# Shaping a minibinder against 5-formyltetrahydrofolate cyclo-ligase

The target is 5-formyltetrahydrofolate cyclo-ligase, an enzyme of folate metabolism, here from Bacillota. Its site combines strands and loops that present aromatic, aliphatic and charged side chains alongside exposed backbone.

The target sequence, possibly a single domain of the protein: MSPLDDIRARVLRRRNTLSPHLRKQYSKVICERLQPLLKGTVAAYCATGSEVDLSYLDTKGIRMCLPVCDKDSMSFYYVDEATAYQKGSFGIWEPVHAQQAEPQELDILLVPLVAFDEACNRMGHGRGYYDRYLPQCRAKTIGIAFACQKDRLQLHAQDVPLDMIVSEETIYTRT

The starting design, a helical minibinder of 72 residues: NERIRRRRQRQLAELRRLAAESGSPILTAMYEALYGEFVDDDTSDDVEAEFQDDYQQFVAIWRLFRGSRRER

Predicted complex (target, then binder):
Amino acid sequence: MSPLDDIRARVLRRRNTLSPHLRKQYSKVICERLQPLLKGTVAAYCATGSEVDLSYLDTKGIRMCLPVCDKDSMSFYYVDEATAYQKGSFGIWEPVHAQQAEPQELDILLVPLVAFDEACNRMGHGRGYYDRYLPQCRAKTIGIAFACQKDRLQLHAQDVPLDMIVSEETIYTRT
Amino acid sequence: NERIRRRRQRQLAELRRLAAESGSPILTAMYEALYGEFVDDDTSDDVEAEFQDDYQQFVAIWRLFRGSRRER
Repeated sequence: MSPLDDIRARVLRRRNTLSPHLRKQYSKVICERLQPLLKGTVAAYCATGSEVDLSYLDTKGIRMCLPVCDKDSMSFYYVDEATAYQKGSFGIWEPVHAQQAEPQELDILLVPLVAFDEACNRMGHGRGYYDRYLPQCRAKTIGIAFACQKDRLQLHAQDVPLDMIVSEETIYTRT
Repeated sequence: NERIRRRRQRQLAELRRLAAESGSPILTAMYEALYGEFVDDDTSDDVEAEFQDDYQQFVAIWRLFRGSRRER
């Protein structure tokens, strides 16, 4: 097992230990901290498993986008209450007939992650979707995590740090 | 497995109520597709994990977009 897989497993175990009640409570706190930072076009995600649940955000006054992943690329699509969804090949509901948002149109990008450090470096599940997407956009990048996901990371030259990390305990900003 | 079936049944009933409360044909269609997929009582770990993700996503969409009352 690689050192990166060890870190992922360790952090996911901690995140999975959070009770559903605490996960809901912390997700609400995180959404409260995020709310004043959001403006314009915001690319978010729908939580799977034990991820931070962003559904407590108030979407009034912002343009929401959600991701669609295929083979080795990711794109974002505008969504609203009229958007239809269909289950995609990864078993995740994806918007259909929605307009694609170009990377340059995003103002804020909310990034899920497995682990982060105080310098706003992050570790994902290892598929590289966000690492390949981030260089294409001008958005402010905000990592979304529970405090228990903080860990020491081993970084590669091609890793892309985020502008900030928001957790229920505090906000980290890249200096 | 029987605990899983009971929980899933409660969650499906909740989703039906949320879809009806929303008045959204989109959420109603999502509920009907989800119900059809999971009504057959398969309680394997993989199927239950998939159902729980779908349940979570439905609630997330419902909460984010449930009513035009939040818009002006």

The binder's second helix lies against target Ala84, Tyr85 and Trp93. Its third helix runs along the target loop from Cys46 to Thr59 and reaches Val79 to Glu81, and both helices offer acidic side chains to target Lys87. All structures and binding effects here are computed, and only experiments could confirm them. Each trial alters the template, meaning the best design so far.

## Trial 1: Asn57, Tyr70 and Arg71

What happens with asparagine in place of Gln57, tyrosine in place of Arg70 and arginine in place of Glu71, all in the binder's third helix? Predicted affinity falls sharply, and the starting design remains the template.

Binder Gln57 rests against target Cys46 and Trp93 and hydrogen-bonds to the Trp93 backbone, while the other two positions make no lasting contact. A shorter amide may fail to reach, but the variant cannot be placed reliably, and no single substitution can be blamed.

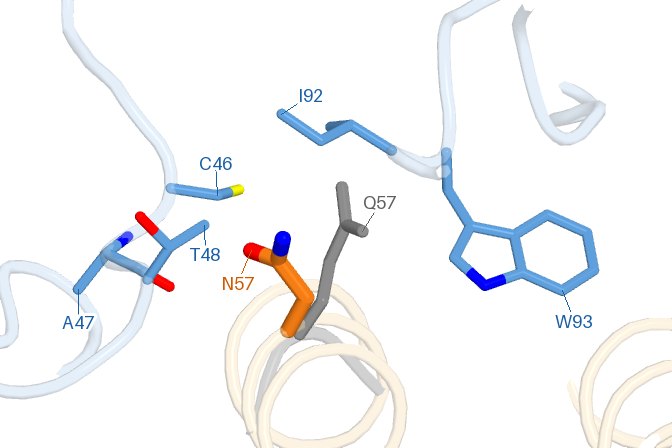
Asparagine in place of Gln57, overlaid on the earlier pose near target Cys46 and Trp93, with the old side chain gray, the new one orange and target residues blue. Only one of the repeated predictions is pictured each time, with dashes for its possible hydrogen bonds; some don't hold up in repeat predictions, and the text doesn't count them.

## Trial 2: Phe66

How does phenylalanine in place of Arg66, late in the third helix, fare? It ranks far higher and becomes the template.

The arginine has no stable partner, whereas the ring lies against target Glu81, probably covering the nonpolar part of that residue. Binder Asp54 also gains packing against target Trp93.

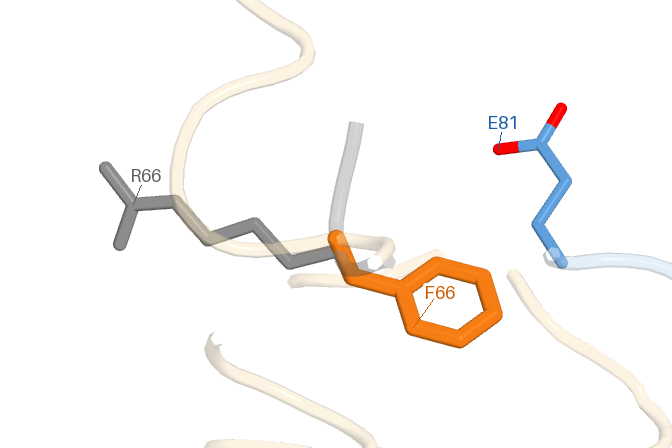
Phenylalanine in place of Arg66, beside target Glu81.

## Trial 3: Gln30, Ala38 and Glu60

What follows from glutamine in place of Met30 and alanine in place of Phe38 in the second helix, with glutamate in place of Ala60 in the third? The set is predicted to diminish binding and is left behind.

Binder position 30 keeps target Trp93 but loses Tyr85, and position 38 gives up a faint touch on target Lys87. Binder Glu60 hydrogen-bonds to the target Ala47 backbone but brings its negative charge close to target Asp53. The binder's own Asp53 lets go of target Thr48 and Gly49. Repulsion and lost packing could both contribute.

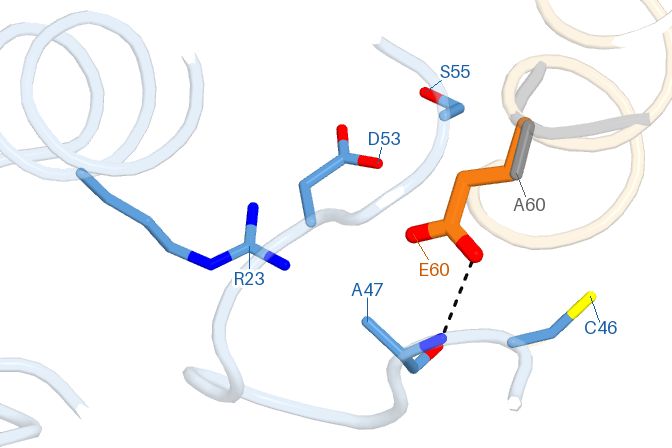
Glutamate in place of Ala60, with target Ala47, Asp53 and Ser55.

## Trial 4: Phe61

What does phenylalanine in place of Ile61 do in the third helix? Predicted affinity falls, so isoleucine stays.

Either side chain meets target Tyr85. Binder Gln56 gains a hydrogen bond to the target Ala47 backbone, but binder Leu64 loses its packing and backbone hydrogen bond with target Thr59. In this template, the larger ring may nudge the next helical turn away.

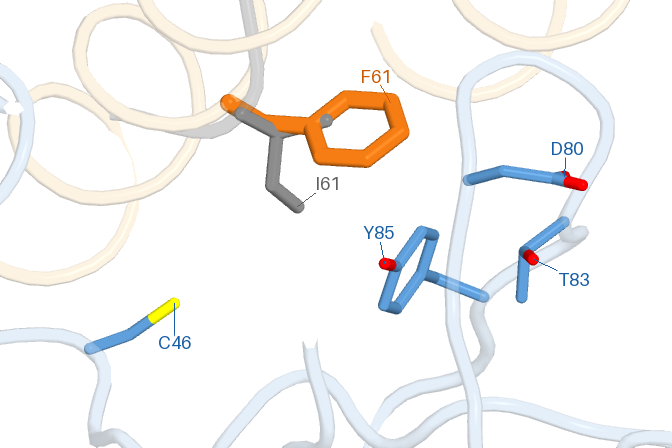
Phenylalanine in place of Ile61, near target Cys46 and Tyr85.

## Trial 5: Glu17, Gly26 and Trp64

Where does a binder rank with glutamate in place of Arg17, glycine in place of Ile26 and tryptophan in place of Leu64, one in each helix? It ranks higher, and all three substitutions enter the template.

Binder Leu64 touches target Ser55, Leu57 and Thr59. Tryptophan gives up Leu57 but extends to target Cys46, Leu54, Met64 and Leu66, adding a hydrogen bond to the Leu54 backbone. Binder position 17 stays off the interface, Gly26 sheds most of the packing on target Ala82 to Ala84, and binder Met30 leaves target Tyr85. The broad indole plausibly outweighs these losses, though this trial does not isolate it.

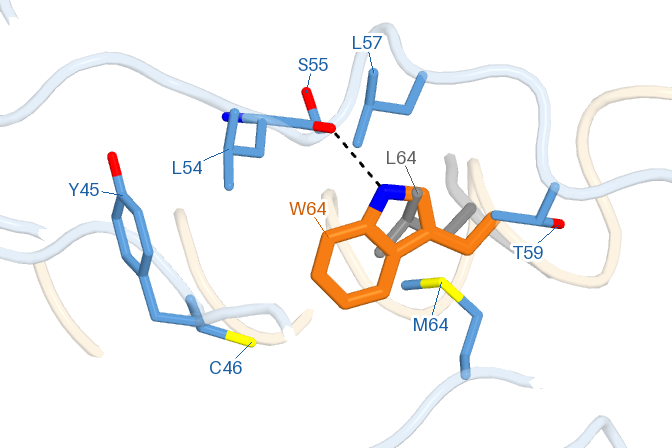
Tryptophan in place of Leu64, among target Cys46, Leu54, Ser55, Thr59 and Met64.

## Trial 6: His64

How does histidine in place of Trp64 compare? It is expected to reduce affinity greatly, and tryptophan stays.

The smaller ring still meets target Ser55, Thr59 and Met64, but misses Cys46, Leu66 and Leu54, including the hydrogen bond there. Binder Phe65 also loses target Met64. Aromatic character alone seems insufficient without the indole's reach.

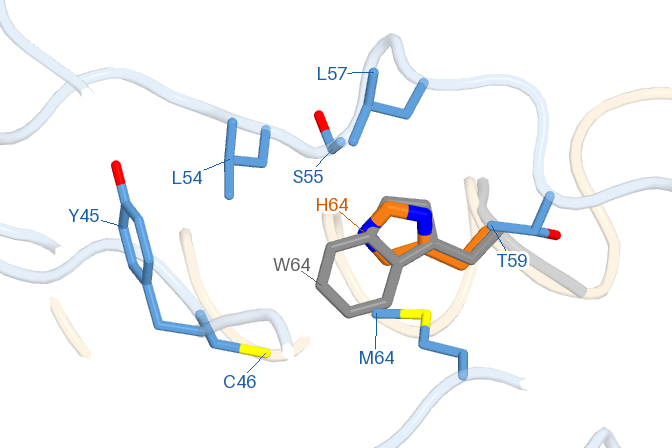
Histidine in place of Trp64, with target Cys46, Leu54, Ser55, Thr59 and Met64.

## Trial 7: Gln50

What comes of glutamine in place of Glu50, early in the third helix? Predicted affinity is essentially unchanged, as is the template.

A salt bridge to target Lys87 gives way to a hydrogen bond with the target Gly91 backbone. The exchange may be even, or the bridge may matter little, since binder Glu37 and Asp54 also pair with that lysine.

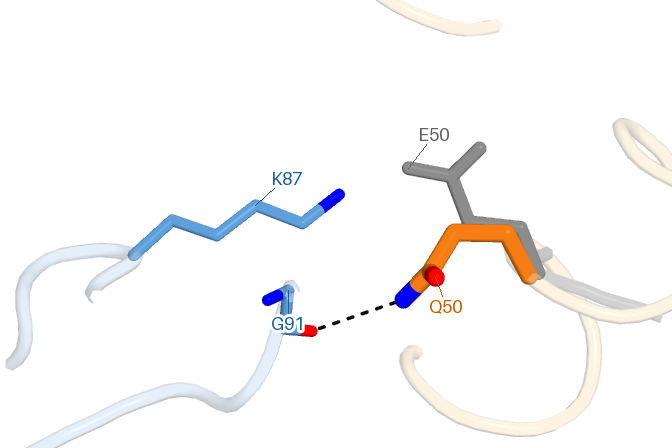
Glutamine in place of Glu50, near target Lys87 and Gly91.

## Trial 8: Arg9, Ala41 and Asn53

What if the binder carries arginine in place of Gln9, alanine in place of Asp41 and asparagine in place of Asp53? It ranks about level, and the template stands.

Position 9 in the first helix and position 41 in a loop have no regular contact before or after. In the third helix, Asn53 preserves the packing on target Thr48 and the hydrogen bond to the target Gly49 backbone, suggesting that this contact needs no charge.

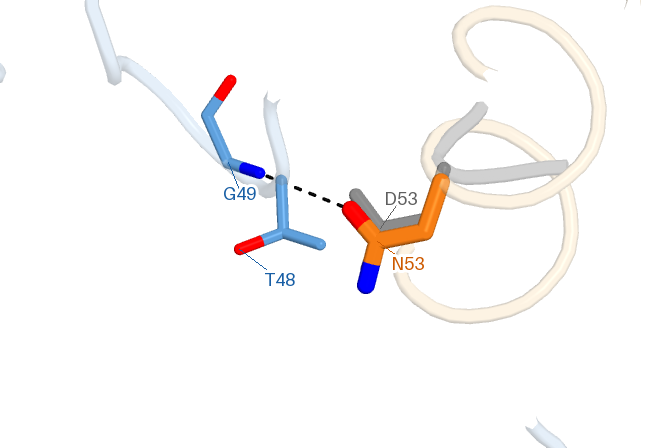
Asparagine in place of binder Asp53, beside target Thr48 and Gly49.

## Trial 9: Asn34

What is the effect of asparagine in place of Leu34 in the second helix? It is predicted to diminish binding and is not kept.

Leucine sits against target Trp93, which asparagine only grazes. A short polar amide is probably a poorer cover for the indole, even though binder Met30 regains target Tyr85.

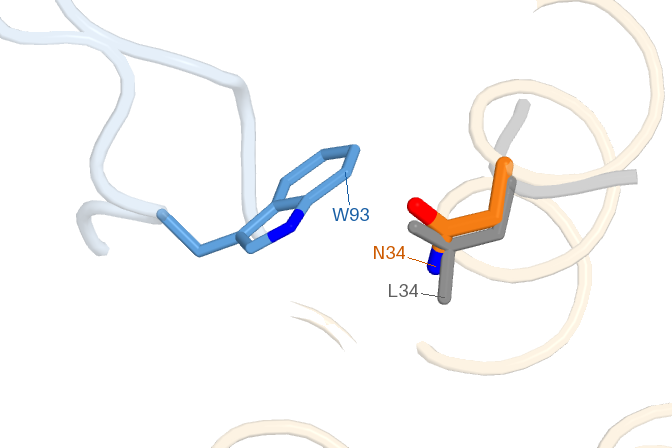
Asparagine in place of Leu34, beside target Trp93.

## Trial 10: Asp50

How does aspartate in place of Glu50 fare? Predicted affinity holds about steady, and the template keeps glutamate.

The shorter acid loses the salt bridge to target Lys87 and finds no replacement. Together with the glutamine variant, this suggests that the bridge from binder position 50 is dispensable.

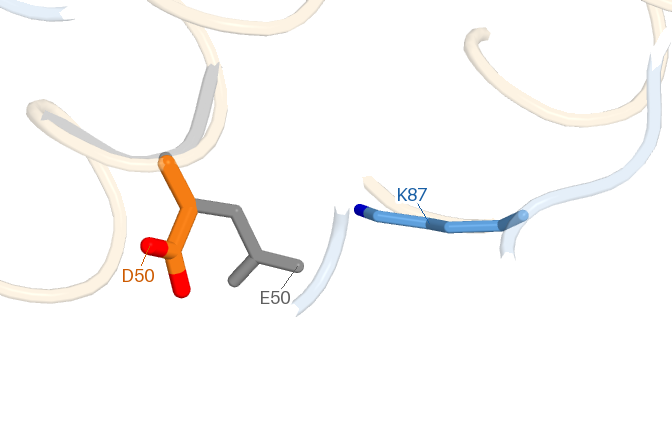
Aspartate in place of Glu50, near target Lys87.

## Trial 11: Val64

What does valine in place of Trp64 bring? Predicted affinity falls steeply, so the template is retained.

Valine reaches only target Ser55 and Thr59, and the hydrogen bonds to target Leu54 and Thr59 disappear. Binder Gln57, Ala60 and Phe65 also lose packing on target Cys46, Ser55 and Met64, respectively. A small, branched residue less suited to helices appears to loosen this whole stretch.

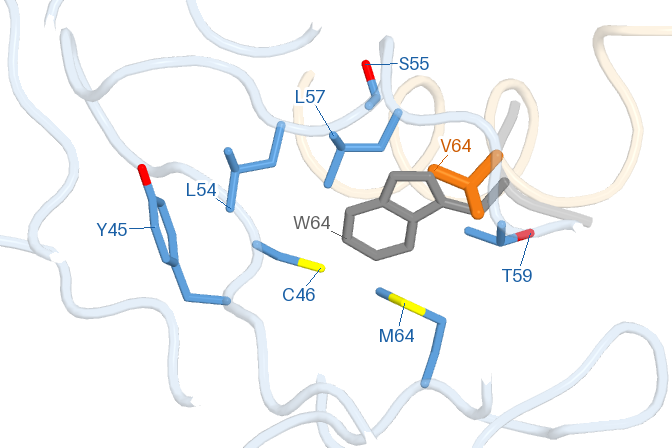
Valine in place of Trp64, with target Cys46, Leu54, Ser55, Thr59 and Met64.

## Trial 12: Met34

Where does methionine in place of Leu34 rank? It comes out about even, and leucine remains in the template.

Methionine only brushes target Trp93, while binder Glu50 gains packing on target Lys87 and binder Gln57 hydrogen-bonds to the target Gly91 backbone. Asparagine also has little contact with Trp93 yet ranks lower, so these gains or methionine's nonpolar character may make the difference.

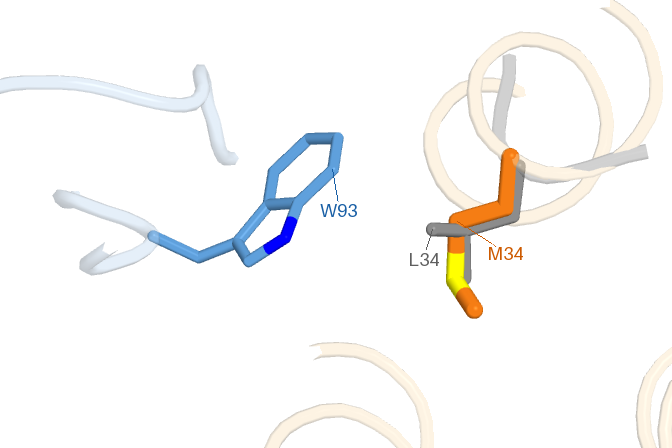
Methionine in place of Leu34, beside target Trp93.

## Trial 13: Tyr53

What happens with tyrosine in place of the binder's Asp53? The substitution is expected to reduce affinity and is set aside.

The ring keeps target Thr48 and adds Ile92, but forfeits the hydrogen bond to the target Gly49 backbone. Aspartate and asparagine both make that bond, which seems worth more than the added packing.

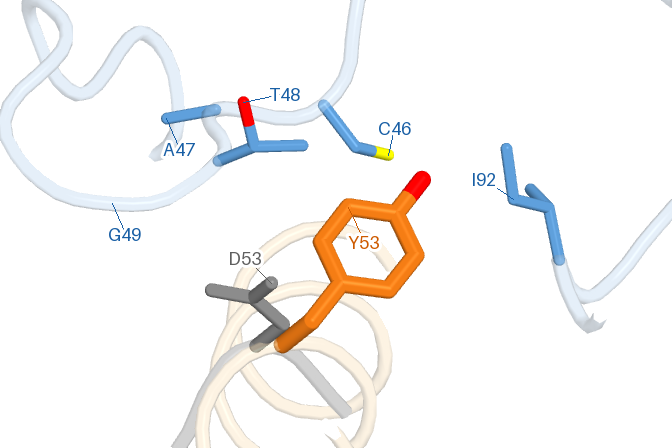
Tyrosine in place of binder Asp53, near target Thr48, Gly49 and Ile92.

## Trial 14: Phe61 alongside Trp64

How does phenylalanine in place of Ile61 behave in the present template? It ranks about the same and is not adopted.

The ring now meets target Cys46, Leu66 and Trp93 as well as Tyr85, and binder position 64 keeps its hold on target Thr59. Other contacts form too, but binder Glu37 loses its salt bridge to target Lys87, perhaps offsetting them. The contrast with trial 4 suggests that a substitution's effect depends on its surroundings.

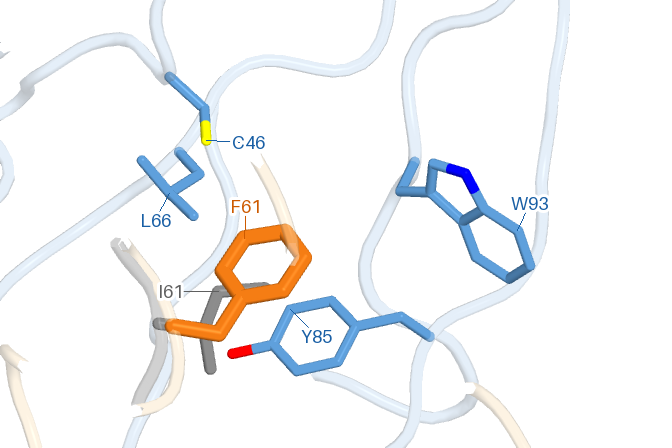
Phenylalanine in place of Ile61, among target Cys46, Leu66, Tyr85 and Trp93.

## Trial 15: Ile56, Tyr65 and Ser66

What results from isoleucine in place of Gln56, tyrosine in place of Phe65 and serine in place of Phe66, all in the third helix? The variant ranks lower, leaving the template as it is.

Binder Ile56 lacks glutamine's hydrogen bond to the target Gly49 backbone. Tyr65 gains one to the target Val79 backbone but loses target Met64, and Ser66 leaves target Glu81. Losing the ring at 66 is a plausible cost, given trial 2, but the effects are not separated.

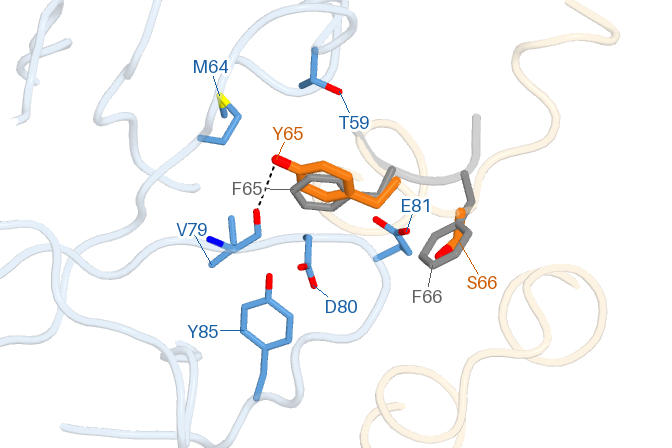
Tyrosine in place of Phe65 and serine in place of Phe66, near target Met64, Val79, Asp80 and Glu81.

## Trial 16: Ile57, His64 and Asp65

How does the binder respond to isoleucine in place of Gln57, histidine in place of Trp64 and aspartate in place of Phe65? The combination is predicted to diminish binding severely, and none of it carries forward.

Binder Ile57 maintains packing but loses the hydrogen bond to the target Trp93 backbone. His64 bonds to the target Leu54 backbone this time, yet covers much less than tryptophan. Asp65 retains only target Glu81, and an acid probably suits that acidic loop poorly. Histidine alone is already very costly, so the others' shares are uncertain.

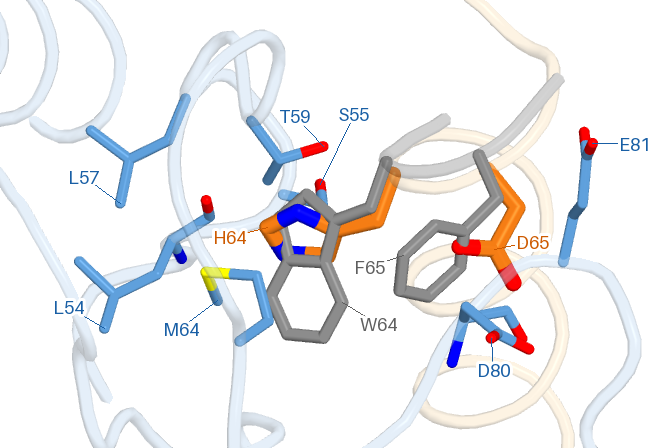
Histidine in place of Trp64 and aspartate in place of Phe65, with target Leu54, Ser55, Thr59 and Glu81.

## Trial 17: Leu64, Met65 and Asn66

What about leucine in place of Trp64, methionine in place of Phe65 and asparagine in place of Phe66? Predicted affinity falls a long way, and the template stays.

Binder Leu64 packs against only target Ser55, Met65 loses target Met64, and Asn66 loses target Glu81. Some contacts appear elsewhere while others vanish, including binder Glu37's bridge to target Lys87. Removing the neighboring rings together likely leaves too much surface uncovered.

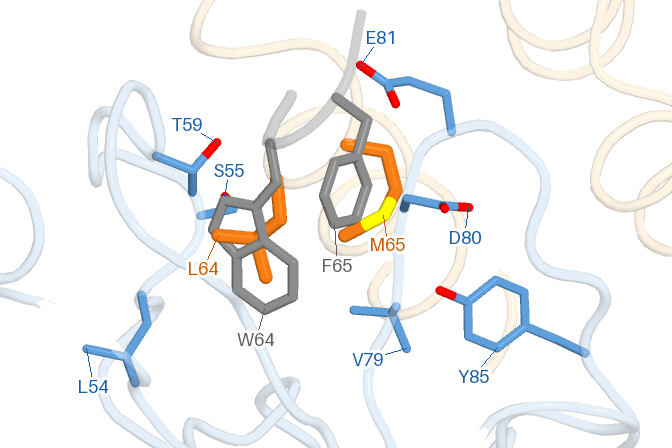
Leucine in place of Trp64 and methionine in place of Phe65, near target Ser55, Thr59, Val79 and Glu81.

## What this target wants from a binder

The best design overall comes from trial 5 and ranks far higher than the start, carrying Glu17, Gly26, Trp64 and Phe66.

Its sequence: NERIRRRRQRQLAELRELAAESGSPGLTAMYEALYGEFVDDDTSDDVEAEFQDDYQQFVAIWRWFFGSRRER

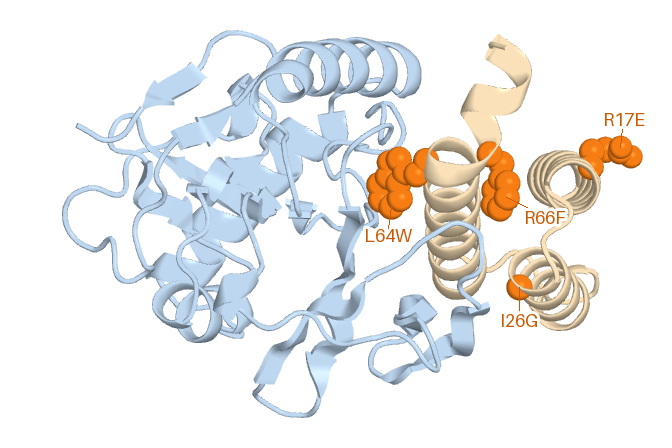
The final complex, with the target pale blue, the binder pale orange and side chains that differ from the start as orange spheres.

Above all, the predictions favor large aromatic side chains late in the binder's third helix. Trp64 spans target Cys46, Leu54, Met64 and Leu66, and Phe66 covers target Glu81. Between them, Phe65 lies on target Met64 and Val79 to Glu81, although it is never varied alone.

Earlier in that helix, they favor polar groups that reach the target backbone: aspartate or asparagine at 53 for target Gly49 and, less certainly, glutamines at 56 and 57. Target Trp93 is best served by a nonpolar neighbor at binder position 34, either leucine or methionine, with binder Met30 and Ala33 alongside. Isoleucine suffices at 61. Binder Glu37 and Asp54 pair with target Lys87, while position 50 tolerates losing its bridge.

The predictions argue against shrinking binder position 64, stripping the rings from 65 and 66, putting a short polar residue at 34, or trading the hydrogen bond at 53 for bulk. An acid at binder position 60, close to target Asp53, is probably also best avoided.